Biochemist: How does a binder cover exposed hydrophobic side chains while accommodating the positive charges beside them? That is the problem at this site on a putative Se/S carrier protein-like domain-containing protein from Bacillota.

The target sequence is: MIYIATFYSHFGAIRFKKKCIADGLSASVMPVPRSLSTSCGTCVTFTVSEEYCLDKNINEEIEQIVCVEENRYRQIYQASDS

The starting 74-residue minibinder is: QNYGVPEAEIRRIVRNVREEHRRMMRIRRIMAKNGEPVSDEEIYEVIYALLQGQLPAFPPARLRRMTRLIMAEQ

A model of the two together, with the target as the first chain:
Amino acid sequence: MIYIATFYSHFGAIRFKKKCIADGLSASVMPVPRSLSTSCGTCVTFTVSEEYCLDKNINEEIEQIVCVEENRYRQIYQASDS
Amino acid sequence: QNYGVPEAEIRRIVRNVREEHRRMMRIRRIMAKNGEPVSDEEIYEVIYALLQGQLPAFPPARLRRMTRLIMAEQ
Repeated sequence: MIYIATFYSHFGAIRFKKKCIADGLSASVMPVPRSLSTSCGTCVTFTVSEEYCLDKNINEEIEQIVCVEENRYRQIYQASDS
Repeated sequence: QNYGVPEAEIRRIVRNVREEHRRMMRIRRIMAKNGEPVSDEEIYEVIYALLQGQLPAFPPARLRRMTRLIMAEQ
């Protein structure tokens, strides 16, 4: 499964990528896709096995997490800002 | 050489990314004091991504050179 996490700050992206690498995942910093968030210009794309527990890896710096599907982004987490 | 982007727009983008880099370096110093070091490579990846997102027509080699020049600023 391919995911994208967006952040409120560039350092949120850096920290999350570090955590992903420490957990043995493939992860990269990239520009945020135009169809997603406009809060911060960088995000982290990461690949996990089907059973990776994202709930334990969510923190206050994460704005949203989406799953990349063939025709869309499926939101699996959004920080409560509304 | 400018890949269809006006020179003034390129200069504005670079100026804005330089400002982002300066802010990141100030915060990096604070994070280091709190035991959270951030490497030059990690900052490089962010600066490169910011340029790539605003200058998508620029080739990777040009973006890497621009990133290195921004990283060299104080």

Structural biologist: The structures and outcomes here are all computed predictions, plausible but unverified by measurement.

Biochemist: True or false: the binder mutation Glu45Asn would boost affinity.

Structural biologist: False; predicted affinity goes down. Glu45, in the binder's second helix, forms a salt bridge with target Lys17. Asparagine is shorter and neutral, so it probably forfeits that attraction, though this variant has no reliable pose.

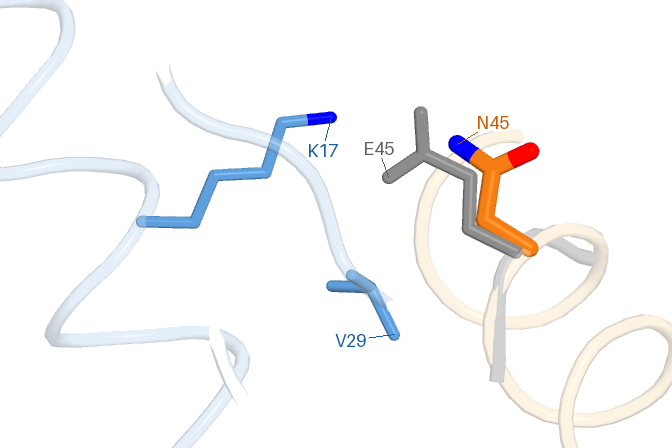
Glu45Asn overlaid on the earlier pose near target Lys17 and Val29, with the old side chain gray, the new orange and target residues blue. The close-ups each come from a single predicted structure, whose polar contacts are dashed; some don't hold up in repeat predictions, and the text doesn't count them.

Biochemist: Suppose Met24Leu and Glu45Gln were introduced. What would happen to binding?

Structural biologist: It is expected to weaken. Met24, in the binder's first helix, rests against target His10 and Phe11. The new contacts are uncertain, but branched leucine may fit differently, and glutamine lacks the charge that pairs with Lys17.

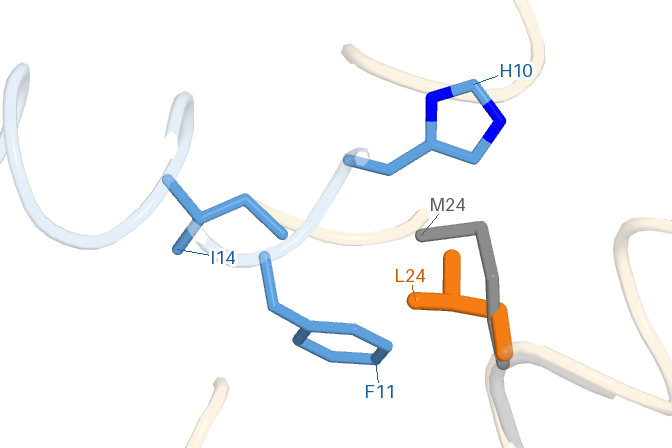
Met24Leu overlaid on the earlier pose near target His10, Phe11 and Ile14.

Biochemist: Do Leu51Val and Ala61Ser make the binder stickier?

Structural biologist: Yes, stickier in the prediction, and this becomes the running best on which subsequent mutations build. These positions, in the second and third helices, make no consistent target contact before or after, so contacts don't explain the gain.

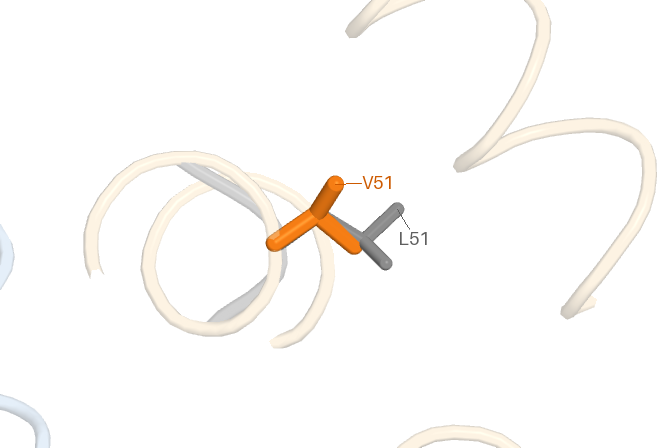
Leu51Val, with no target residue close enough to draw.

Biochemist: Could Glu42Asp with Ala49Leu strengthen binding?

Structural biologist: No, predicted binding drops sharply. On the binder's second helix, Glu42 lies against target Ile14 and pairs with Lys18, while Ala49 meets target Met30 and Pro31. No dependable pose emerges; aspartate may fall short, or leucine may crowd a close fit.

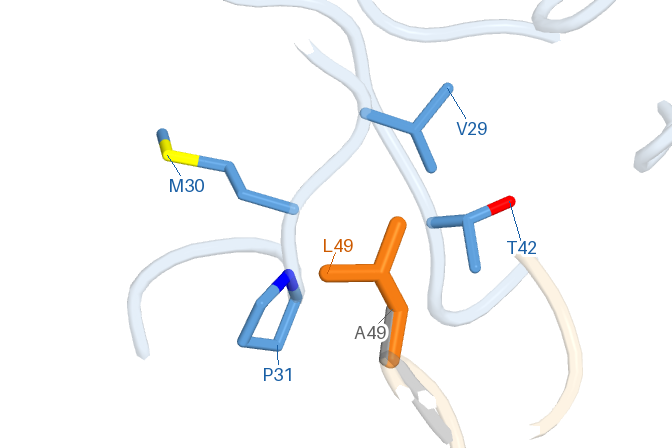
Ala49Leu overlaid on the earlier pose near target Met30 and Pro31.

Biochemist: True or false: Glu45Gln with Val46Asn would raise affinity.

Structural biologist: False; expected affinity falls steeply. Binder Val46, in the second helix, covers target His10 and Ile14. Burying a polar amide there could be costly, as could neutralizing Glu45, but the variant's placement is too uncertain to tell.

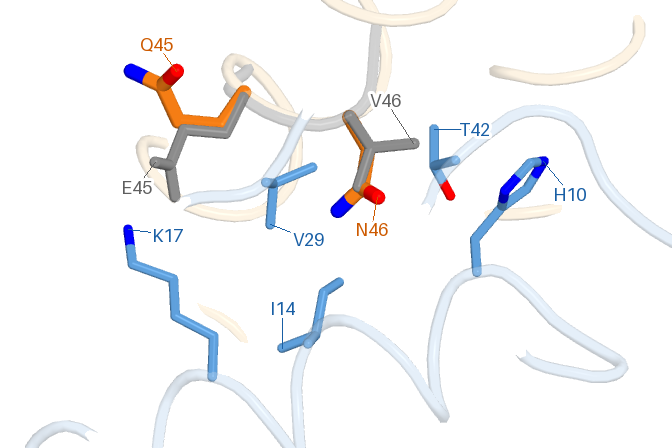
Val46Asn and Glu45Gln overlaid on the earlier pose near target His10, Ile14 and Lys17.

Biochemist: What would happen with Pro37Phe and Val46Ser?

Structural biologist: Binding is predicted to weaken greatly. The binder's loop residue Pro37 hydrogen-bonds through its backbone to target Lys18. The new contacts are unresolved; phenylalanine might reshape that loop, while serine offers target Ile14 less hydrophobic surface than valine does.

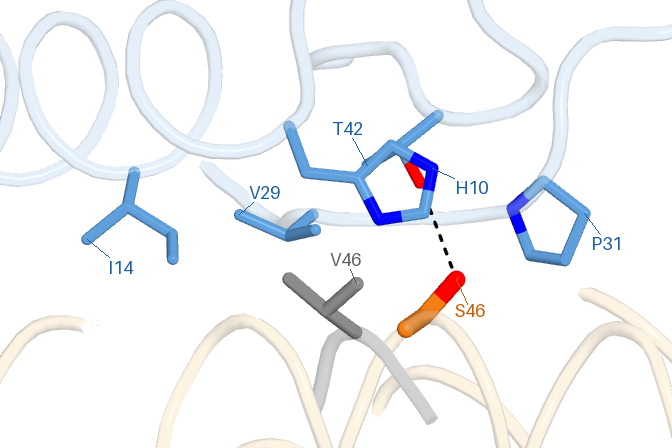
Val46Ser with target His10 and Ile14.

Biochemist: Is the binder stickier with Gln52Leu and Ala57Lys?

Structural biologist: Yes, it is predicted to be, and both are kept. Leu52, in the second helix, touches target Pro31 as glutamine does, and may suit that nonpolar ring better. Loop position 57 has no lasting target contact either way, though its contribution can't be excluded.

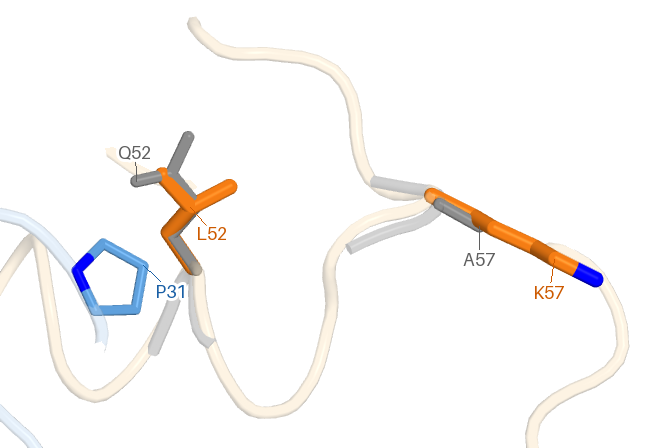
Gln52Leu and Ala57Lys with target Pro31.

Biochemist: Could Ile27Thr with Ala49Pro boost binding?

Structural biologist: No, a large loss is expected. Binder Ile27, in the first helix, sits against target Phe11, and Ala49 against target Met30. Without a trustworthy pose, I can only infer that threonine is too polar or that proline distorts the second helix.

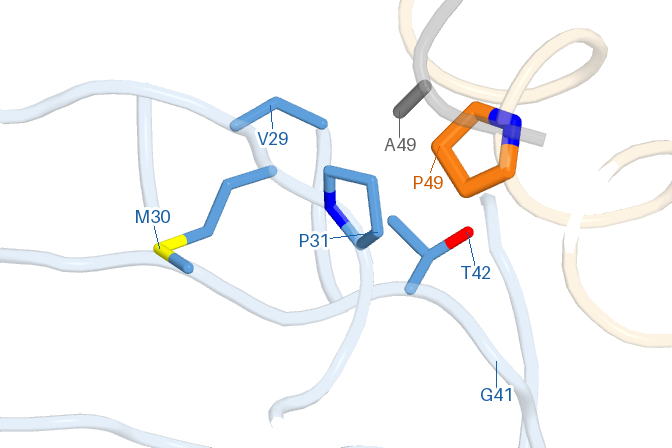
Ala49Pro with target Val29, Met30 and Pro31.

Biochemist: True or false: Glu20Ser with Met31Val would improve affinity.

Structural biologist: False; computed affinity drops a long way. In the binder's first helix, Glu20 hydrogen-bonds to target His10 and Met31 touches target Phe11. Both replacements are shorter and may not reach, though their contacts can't be assigned.

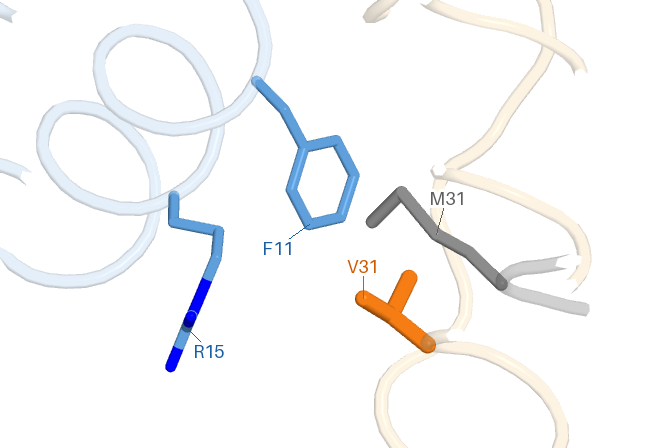
Met31Val with target Phe11 and Arg15.

Biochemist: Suppose the binder carried Val38Phe and Leu69Glu.

Structural biologist: Modelled binding improves, and both join the running best. At loop position 38, phenylalanine keeps valine's contacts with target Phe11 and Ile14 and adds Arg15. Binder Arg28 and Ile43 gain contact with Phe11, and binder Glu45 hydrogen-bonds to the target's Val29 backbone. Broader coverage may help. Position 69, in the third helix, has no regular contact before or after, but either mutation could be responsible.

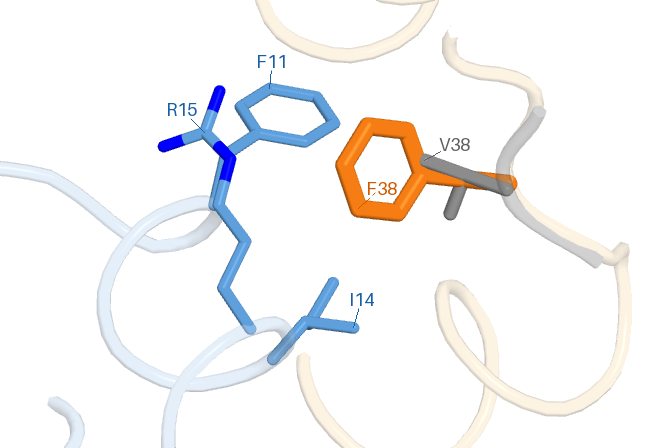
Val38Phe with target Phe11, Ile14 and Arg15.

Biochemist: Do Phe38Met and Glu42Gln make it stickier?

Structural biologist: No, far less sticky as modelled. Methionine replaces the ring lying against target Phe11, Ile14 and Arg15, and glutamine cannot reproduce Glu42's salt bridge to target Lys18. Either loss could matter, and the resulting pose is unreliable.

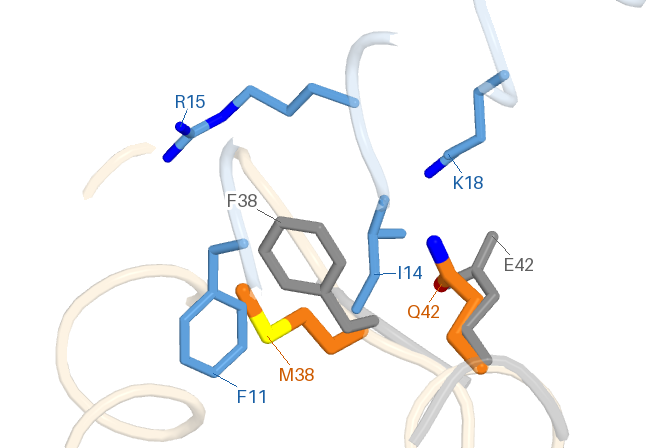
Phe38Met and Glu42Gln overlaid on the earlier pose near target Phe11, Ile14, Arg15 and Lys18.

Biochemist: Could Pro37Leu with Phe38Val tighten binding?

Structural biologist: Yes, it is predicted to, and both carry forward. Pro37 only grazes target Lys18 in the preceding design, whereas Leu37 makes a backbone hydrogen bond to it. The restored valine touches target Phe11 and Ile14 but not Arg15. Binder Arg28 loses its packing with Phe11, and Glu45 its packing with target Lys17 and hydrogen bond to Val29. Perhaps a loop freed from proline's constraint settles well enough to compensate.

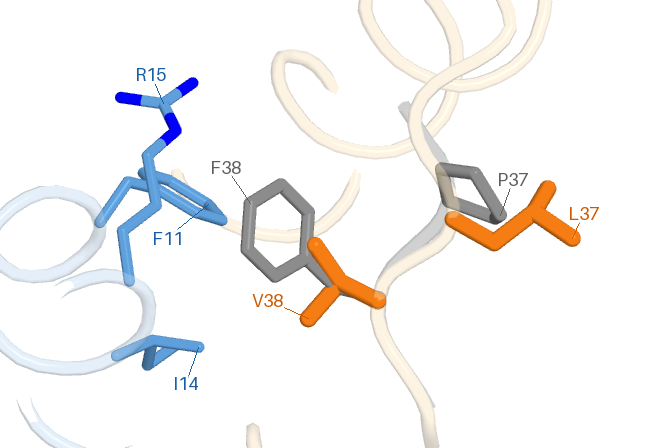
Phe38Val and Pro37Leu with target Phe11, Ile14 and Arg15.

Biochemist: True or false: Arg28Lys with Leu52Tyr would increase affinity.

Structural biologist: False; predicted affinity is much lower. Arg28, in the binder's first helix, only brushes target Phe11, and lysine keeps its charge. Tyrosine may be too bulky where Leu52 meets target Pro31, but the pose is unsettled and neither mutation is isolated.

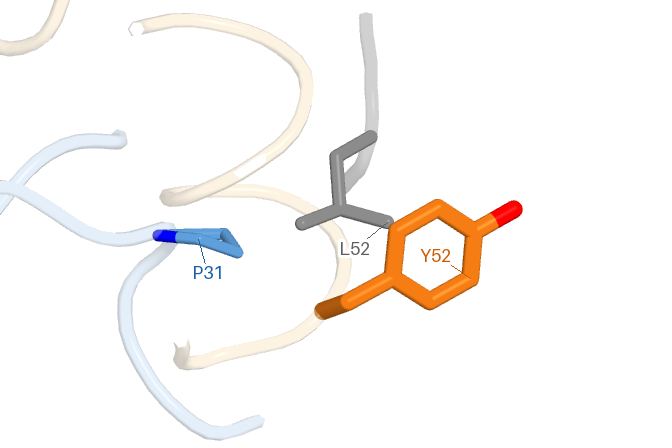
Leu52Tyr overlaid on the earlier pose near target Pro31.

Biochemist: What would Glu36Leu and Glu45Ala do to binding?

Structural biologist: They are expected to weaken it severely. The binder loses two salt bridges, from loop residue Glu36 to target Arg15 and from Glu45 to target Lys17. It docks differently, with Leu36 against target Pro33, Val68 and Tyr73, and Ala45 without a stable partner. That suggests the charges help set its orientation.

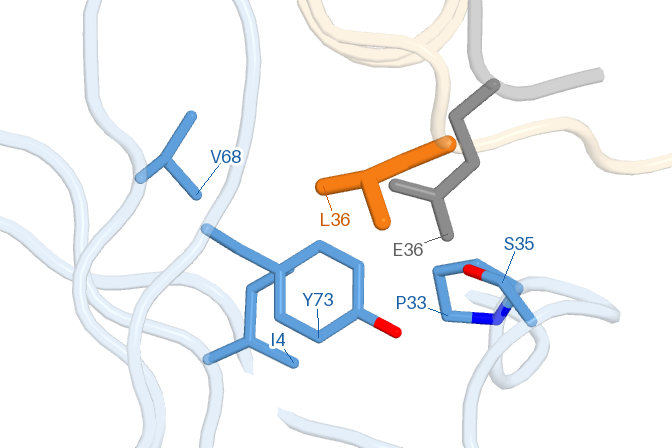
Glu36Leu near target Pro33, Val68 and Tyr73, with the earlier binder overlaid on the variant's pose.

Biochemist: Does Glu45Tyr alone make the binder stickier?

Structural biologist: No, it is expected to be much less sticky. A bulky, neutral ring can't replace the salt bridge to target Lys17 and may also crowd the interface, although no convincing pose shows where it goes.

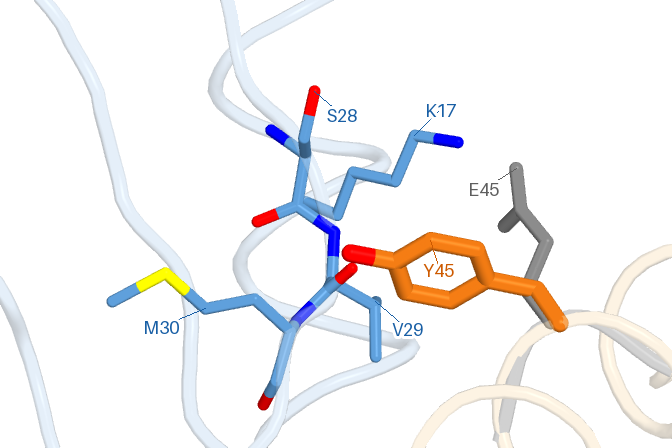
Glu45Tyr overlaid on the earlier pose near target Lys17, Ser28, Val29 and Met30.

Biochemist: Could Ile27Val with Glu42Ile enhance binding?

Structural biologist: No, computed binding falls substantially. Valine offers target Phe11 one carbon fewer, and isoleucine at 42 might suit target Ile14 but cannot pair with Lys18. Both explanations are inferences, since the binder's placement is unclear.

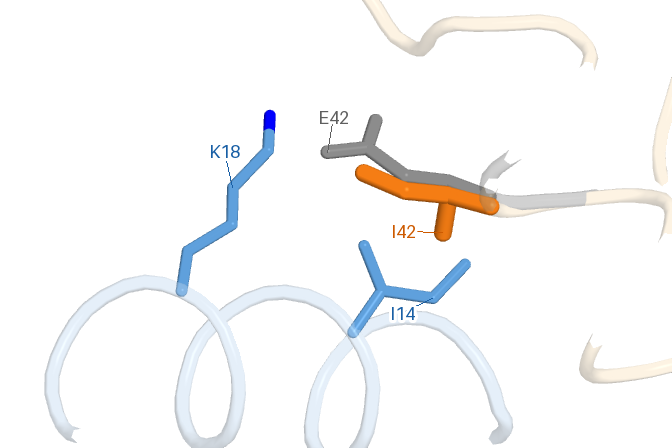
Glu42Ile overlaid on the earlier pose near target Ile14 and Lys18.

Biochemist: True or false: Ala32Lys would boost affinity.

Structural biologist: True, predicted affinity goes up, and the mutation stays. Neither residue at this first-helix position holds a target contact, so the interface offers no direct explanation.

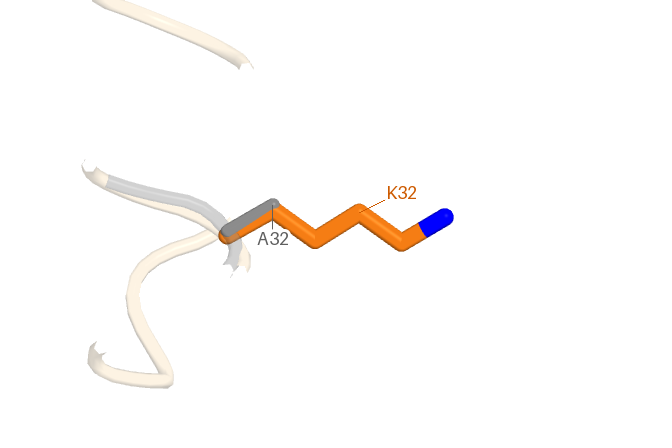
Ala32Lys, with no target residue close enough to draw.

Biochemist: Which design is best overall?

Structural biologist: That one, which is predicted to bind far better than the start. It carries Ala32Lys, Pro37Leu, Leu51Val, Gln52Leu, Ala57Lys, Ala61Ser and Leu69Glu.

Its sequence is: QNYGVPEAEIRRIVRNVREEHRRMMRIRRIMKKNGELVSDEEIYEVIYALVLGQLPKFPPSRLRRMTREIMAEQ

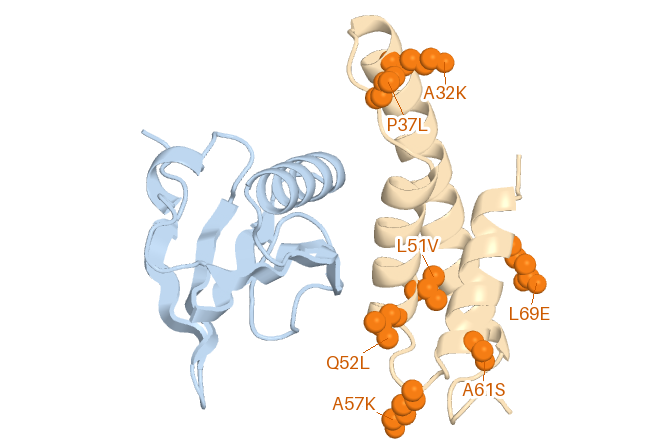
The final complex, with the target pale blue, the binder pale orange and side chains that differ from the start as orange spheres.

Biochemist: So what does this target want from a binder?

Structural biologist: The predictions favor a hydrophobic center bordered by glutamates. Binder Met24, Ile27, Met31, Val38 and Ile43 surround target Phe11, while Val46 covers target His10 and Ile14, and Leu50 meets target His10, Gly41 and Thr42. The binder's small Ala49 and aliphatic Leu52 fit the patch formed by target Met30 and Pro31.

At the border, binder Glu36, Glu42 and Glu45 pair with target Arg15, Lys18 and Lys17, respectively. Binder Glu20 hydrogen-bonds to His10, and the backbone of binder Leu37 to Lys18.

The predictions disfavor removing or shortening those acids, putting polar groups in the center, and placing bulky residues or proline at 49 or tyrosine at 52. Most of those cautions rest on paired mutations; the clearest case is for keeping glutamate at 45.